Editing a minibinder against an Aquitalea DUF2190 family protein

The target was a DUF2190 family protein from Aquitalea: MAQTSKDRNTPMMDGKLLRLPMAAGVTIPAGTIVMVSNGDGMAYGVANSSMVAVGRAEESKQNSGAAGSEFVLVRRGKAFKWDNSPNDPITATALCRPCYVQDNQTVRLGSLNGQLPLAGTIIQIDPDGVWVQM

The starting binder: DDEEEDEDMAELFRKLINMAAKNGKFETFVKLMVKAAEEDIENGDEEDAEYYKEQLEMFQEIAEEMRKAMQ

Folding the sequences together gives this model.
């Protein structure tokens, strides 16, 4: 691999879509962070211990029935811009490091001793939000 | 490039299947995932359907591997 002084056509790909079964009684707004619980393998719109953040909801979805009666469409493999936690803010020294889900639209620097789901890798910090590769 | 993304998705599938299995919901979860993919394949255009077919094949391969490991 050599340093180049020429422009490079660097390929990129859209993120991958994944449809996941929703827990009973859950509503997941479009554009929010989706979590899957280790306790039942179902998708939720809240961040709790023993959950995995799986991406951003592509569409709003409500499951008013039993678990698995509806599915939420999730996008992965993209950087998304989330709110920066005022209580544990992410700053420039955390670039390229992990951050954690505080709620369905907010990321923070610390995991609360592993109680919060990993959101992804911090790739850019703006005054109005944090870009996270998920 | 495609290999790297396929490996990331496969790793996620293994994690999700393992979570379901630990909670006694392996077969239920697999059935739900297959059903969702089959609906996306049926409702999608050619490109979307091919994408979901490939995703379903990967998921089913991993699920079958894990089923055999559990007996």

All structures and effects on binding here are a model's predictions, presumably reasonable guesses but never measured.

The first variant combined Met19Ile and Ala36Gln, which were predicted to be very helpful and became part of the parent sequence. In the binder's first helix, Met19 had rested against the target's Val36, Ser37, Asn38 and Val52, whereas the shorter, branched isoleucine met Asn38 and Gly41. In the second helix, Gln36 touched target Arg19 and Phe71, as alanine had. Neither edit could be credited alone.

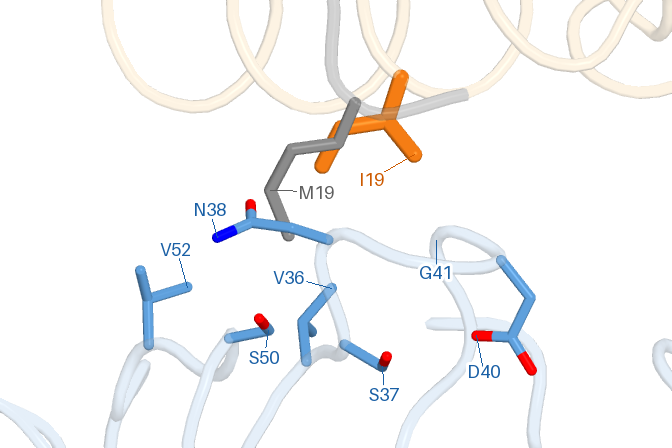
Met19Ile, with the old side chain gray, the new one orange, and target residues including Val36, Asn38 and Gly41 blue. Each close-up shows one of several predicted models, with close polar atoms joined by dashes; the description keeps to bonds found in a majority of the models.

Gln36Asp was predicted to be very harmful. Glutamine had lain against target Arg19 and Phe71, but with aspartate the binder could not be placed reliably. Even with an arginine nearby, a short, charged side chain may be costly beside an aromatic ring.

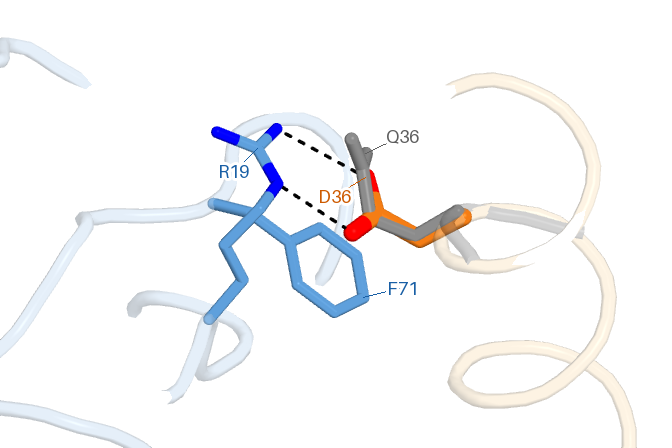
Gln36Asp beside target Arg19 and Phe71.

In the third helix, Tyr52Trp was predicted to help and was kept. Tyrosine had only grazed the target's Leu17, Arg19 and Leu73, while tryptophan settled onto Leu17, Leu18 and Leu73. Its larger ring system probably covered these hydrophobic strand residues better.

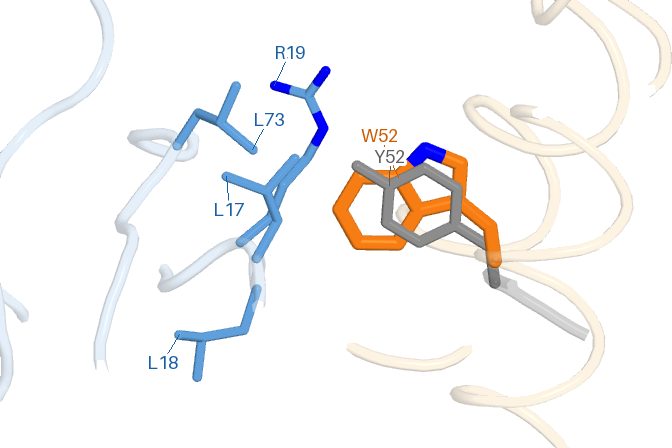
Tyr52Trp with target Leu17, Leu18, Arg19 and Leu73.

The prediction for Asp40Glu, in the second helix, was harmful. Both acids lay against target Arg19 and formed a salt bridge with it, so the contacts did not explain the difference.

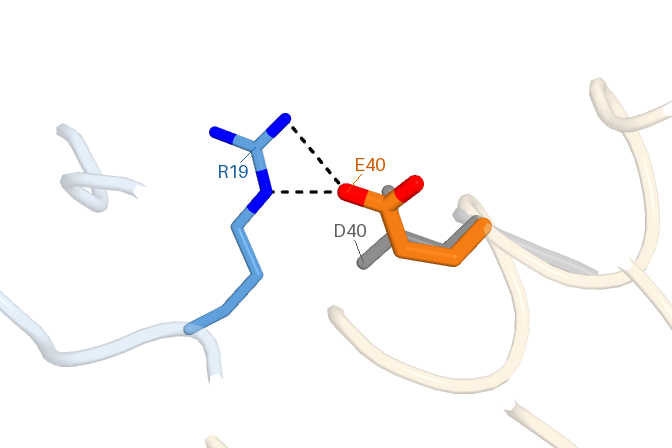
Asp40Glu next to target Arg19.

Pairing Met33Ala with Asp40Trp was predicted to do great harm, and no dependable complex emerged. The edits trimmed a side chain that had touched target Phe71 and removed the charge that had paired with target Arg19. Either loss, or the tryptophan's bulk, could have been responsible.

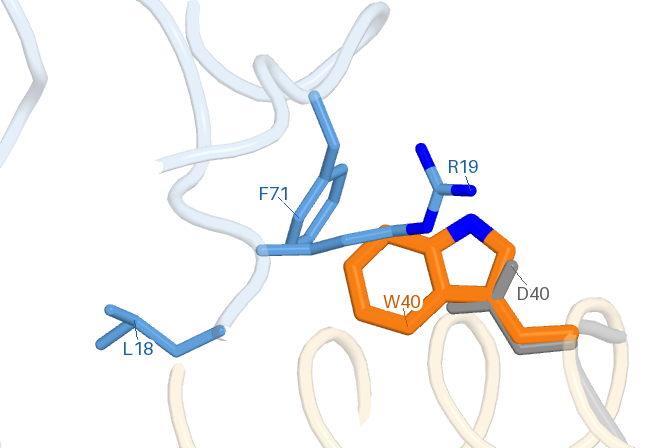
Asp40Trp laid onto the parent's pose, near target Leu18, Arg19 and Phe71.

Gln36Ala with Gln55Leu came out as helpful in the prediction, and both were carried forward. Ala36 still touched target Phe71 but let go of Arg19. In the third helix, Leu55 gave up glutamine's hydrogen bond to the backbone of target Leu17 and stayed against Leu18, plausibly a good hydrophobic match. Binder Leu32 also gained contact with target Pro21 and Gly68, and binder Met33 with target Leu20, so the benefit had several possible sources.

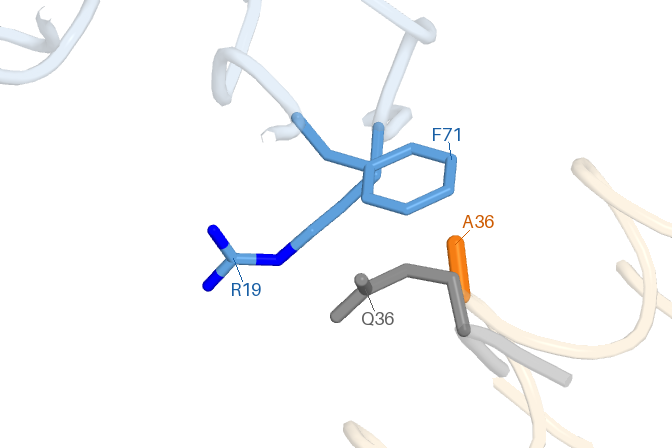
Gln36Ala beside target Arg19 and Phe71.

Leu32Gln and Trp52Gln together were predicted to be very harmful, leaving the binder's position uncertain. Leu32 had covered target Pro21, Gly68 and Phe71, and Trp52 the target's Leu17, Leu18 and Leu73. Polar amides were probably poor substitutes on these largely nonpolar patches.

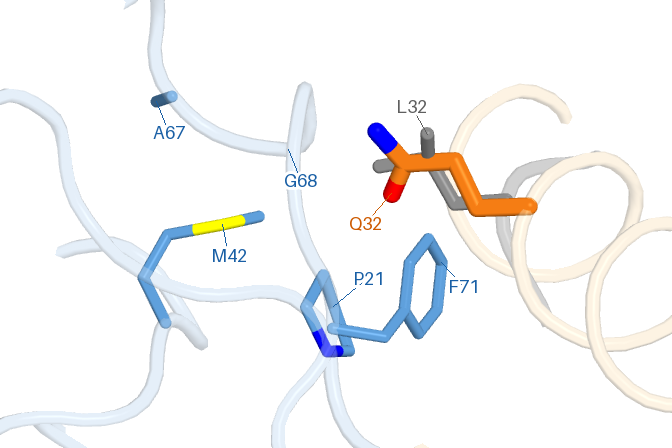
Leu32Gln with target Pro21, Gly68 and Phe71.

Large harm was also predicted for Leu12Lys with Asn23Gly, both in the first helix, and no convincing pose was found. Leu12 had leaned on target Arg76, which a lysine might repel. Asn23 had hydrogen-bonded to the backbone of target Asn38, and glycine both lacks its side chain and tends to loosen helices.

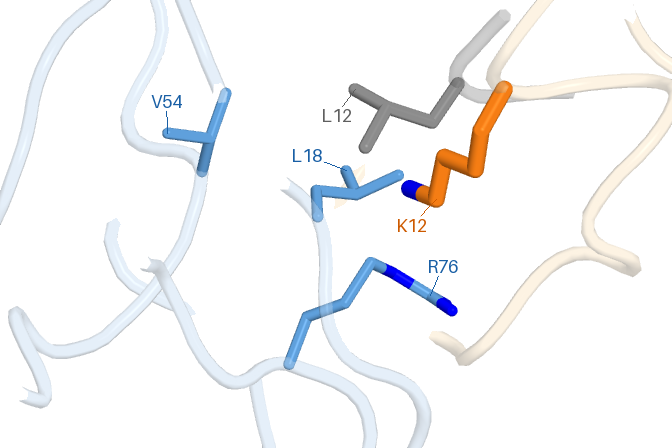
Leu12Lys near target Leu18, Val54 and Arg76.

Leu12Phe was predicted to be harmful. Leucine had touched only Arg76 on the target, while phenylalanine reached Leu18 and Val54 as well. The wider contact offered no explanation for the setback.

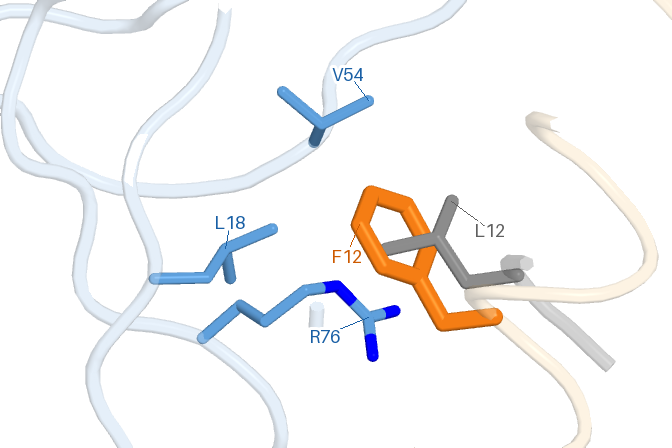
Leu12Phe among target Leu18, Val54 and Arg76.

A variant carrying Phe13Tyr, Lys15Met, Ile19Val and Glu47Thr was predicted to do harm. Tyr13 pressed more closely on target Leu18, position 15 moved from target Val52 to Val36 and Asn38, and Val19 added target Asp40 and Gly41. Position 47 stayed out of steady contact. Meanwhile, binder Met9 lost target Lys16, binder Leu16 traded target Val36 for Gly41, and binder Asn23 switched its hydrogen bond from target Asn38 to Gly39. The first helix may have been seated less well.

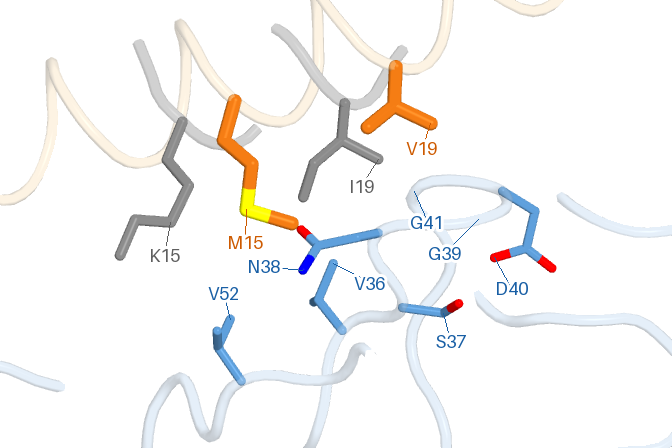
Ile19Val and Lys15Met with target Val36, Asn38, Asp40, Gly41 and Val52.

Asp8Glu, Leu12Phe, Ala36Gln and Ala37Leu were jointly predicted to be helpful, and this variant became the parent sequence. Glu8 preserved a salt bridge with target Arg76, and Phe12 spread across target Leu18, Leu20, Val54 and Arg76. Gln36 regained target Arg19, while Leu37 brushed target Leu18. Some contacts were lost, including those of binder Leu32 with target Pro21 and Phe71. Since Leu12Phe alone had been unfavorable, its companions presumably either accommodated the ring or outweighed its cost.

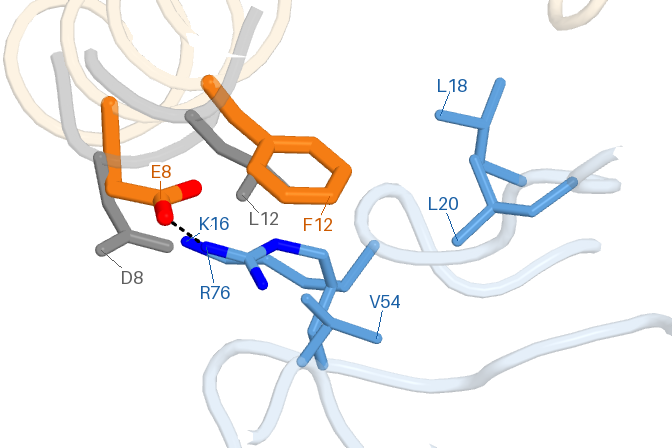
Leu12Phe and Asp8Glu with target Leu18, Leu20, Val54 and Arg76.

Phe29Tyr, in the second helix, was predicted to be harmless but no real gain, so it was not kept. The ring stayed on target Pro21 and also reached Met42, suggesting room for a hydroxyl but little need for one.

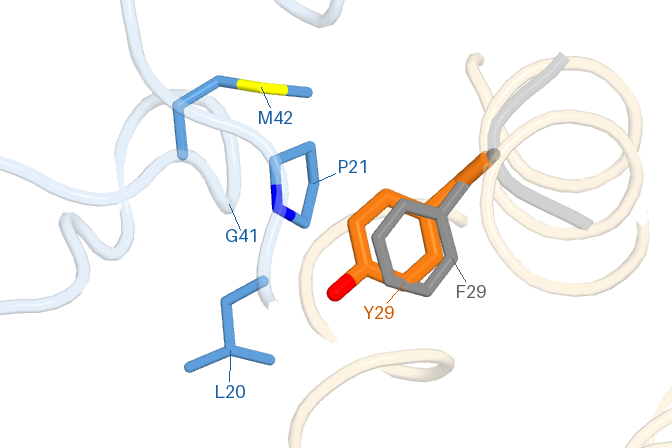
Phe29Tyr beside target Pro21 and Met42.

Combining Phe12Ala, Glu47Met, Asp48Ser and Trp52Glu was predicted to be very harmful, with no trustworthy placement of the binder. Positions 47 and 48 had made no lasting contact with the target. The likelier cause was the loss of the rings at 12 and 52, which had both covered target Leu18 and its neighbors.

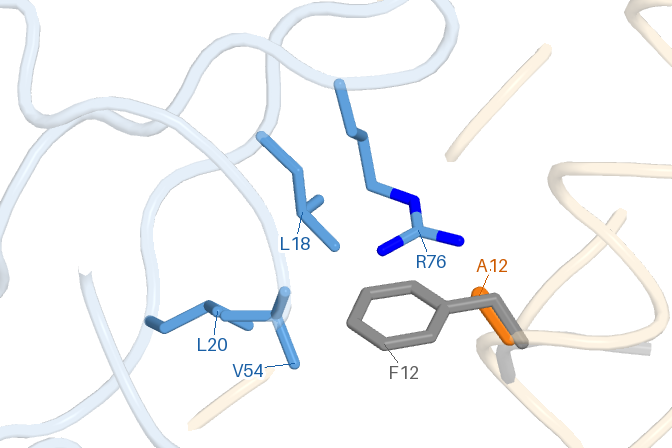
Phe12Ala laid onto the parent's pose, with target Leu18, Leu20, Val54 and Arg76.

Harm was predicted for Gln36Gly. Glycine lost target Arg19 and only skimmed Phe71, although neighboring binder residues picked up contacts with both. The missing side chain and a more flexible helix may each have contributed.

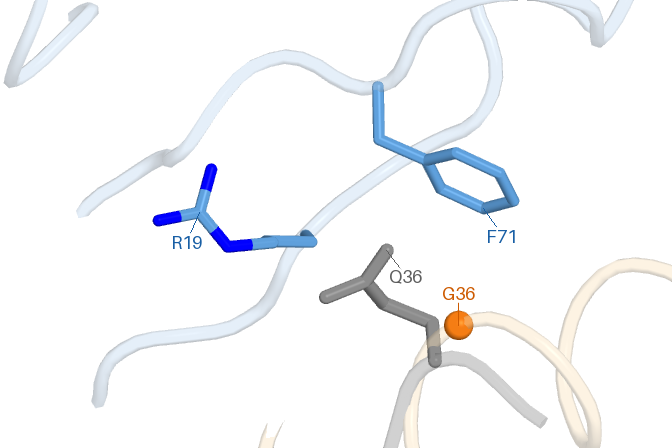
Gln36Gly next to target Arg19 and Phe71.

Lys15Met with Glu57Ala looked harmless in the prediction, and the parent sequence stayed as it was. Neither original residue had held a steady contact in that parent. Met15 reached target Val52 to no evident advantage, and Ala57 remained off the interface.

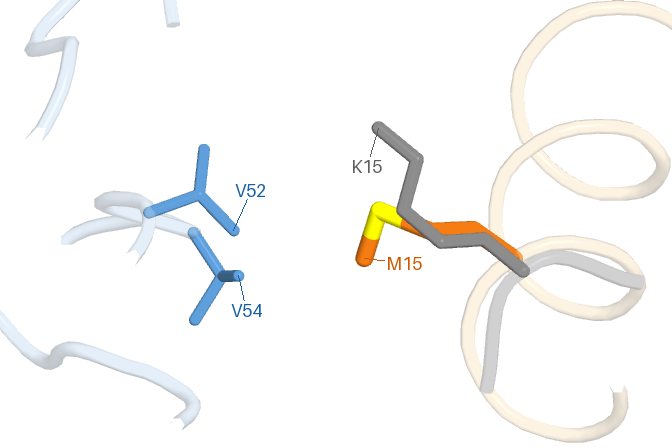
Lys15Met near target Val52 and Val54.

Phe12Tyr and Asp45Gln were predicted to be very harmful as a pair. Where phenylalanine had covered target Leu18, Leu20, Val54 and Arg76, tyrosine made only glancing contact with Leu20. Position 45, in a binder loop, had no steady contact either way, so a hydroxyl ill suited to the hydrophobic patch seemed the likelier cause.

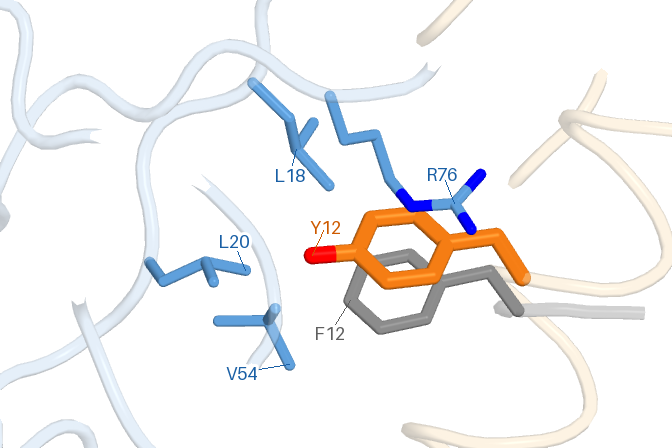
Phe12Tyr with target Leu18, Leu20, Val54 and Arg76.

For Phe12Leu, Ile19Met, Gln36Ala and Trp52Phe together, the predicted harm was large, and no reliable pose remained. Positions 12 and 52 had shared target Leu18, Ile19 had met target Asn38 and Gly41, and Gln36 target Arg19 and Phe71. Three of the edits restored starting residues that had been tolerated before, so the damage may have come from disturbing several sites at once in a changed background.

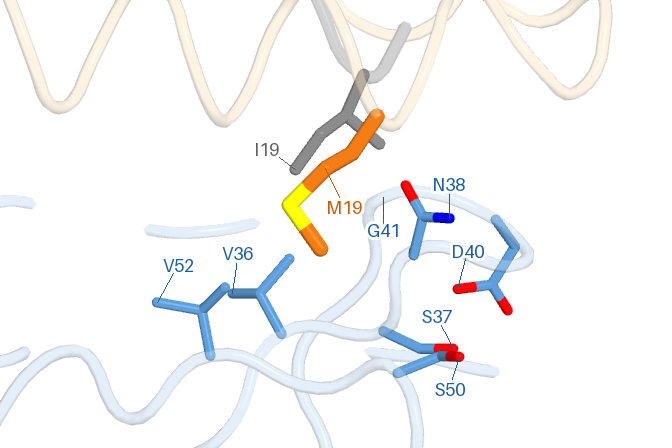
Ile19Met near target Val36, Asn38, Gly41 and Val52.

The best design overall carried Asp8Glu, Leu12Phe, Met19Ile, Ala36Gln, Ala37Leu, Tyr52Trp and Gln55Leu. It was predicted to be far better than the start, with a confidently modelled interface.

Its sequence: DDEEEDEEMAEFFRKLINIAAKNGKFETFVKLMVKQLEEDIENGDEEDAEYWKELLEMFQEIAEEMRKAMQ

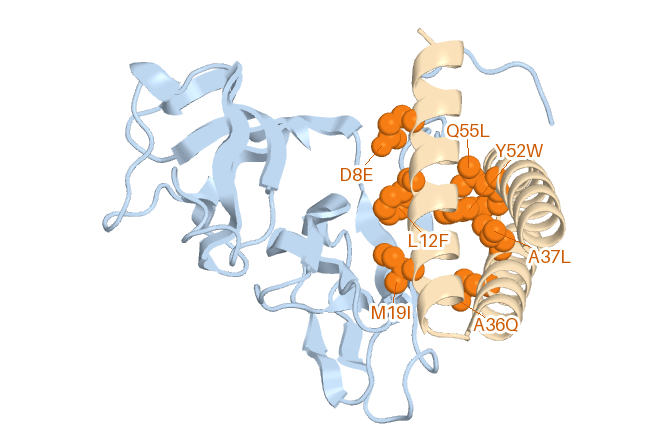
The whole final complex, with the target pale blue, the binder pale orange and the side chains that differ from the start as orange spheres.

Against this target, the predictions favored hydrophobic cover for the strand bearing Leu17, Leu18 and Leu20. Tryptophan at binder position 52 was the clearest individual gain. Position 12 suited a nonpolar side chain, with phenylalanine favored only alongside other edits. Isoleucine at 19 sat by target Asn38 and Gly41, and either glutamine or alanine served at 36, against target Phe71.

The favored design surrounded these with polar contacts: binder Glu8 and Asp40 paired with target Arg76 and Arg19, and binder Asn23 and Tyr51 hydrogen-bonded to the target backbone at Asn38 and Leu17. The predictions argued against aspartate or glycine at 36 and glutamate at 40. On the evidence of combined edits, they also disfavored lysine, alanine or tyrosine at 12, tryptophan at 40, and polar replacements for binder Leu32 and Trp52.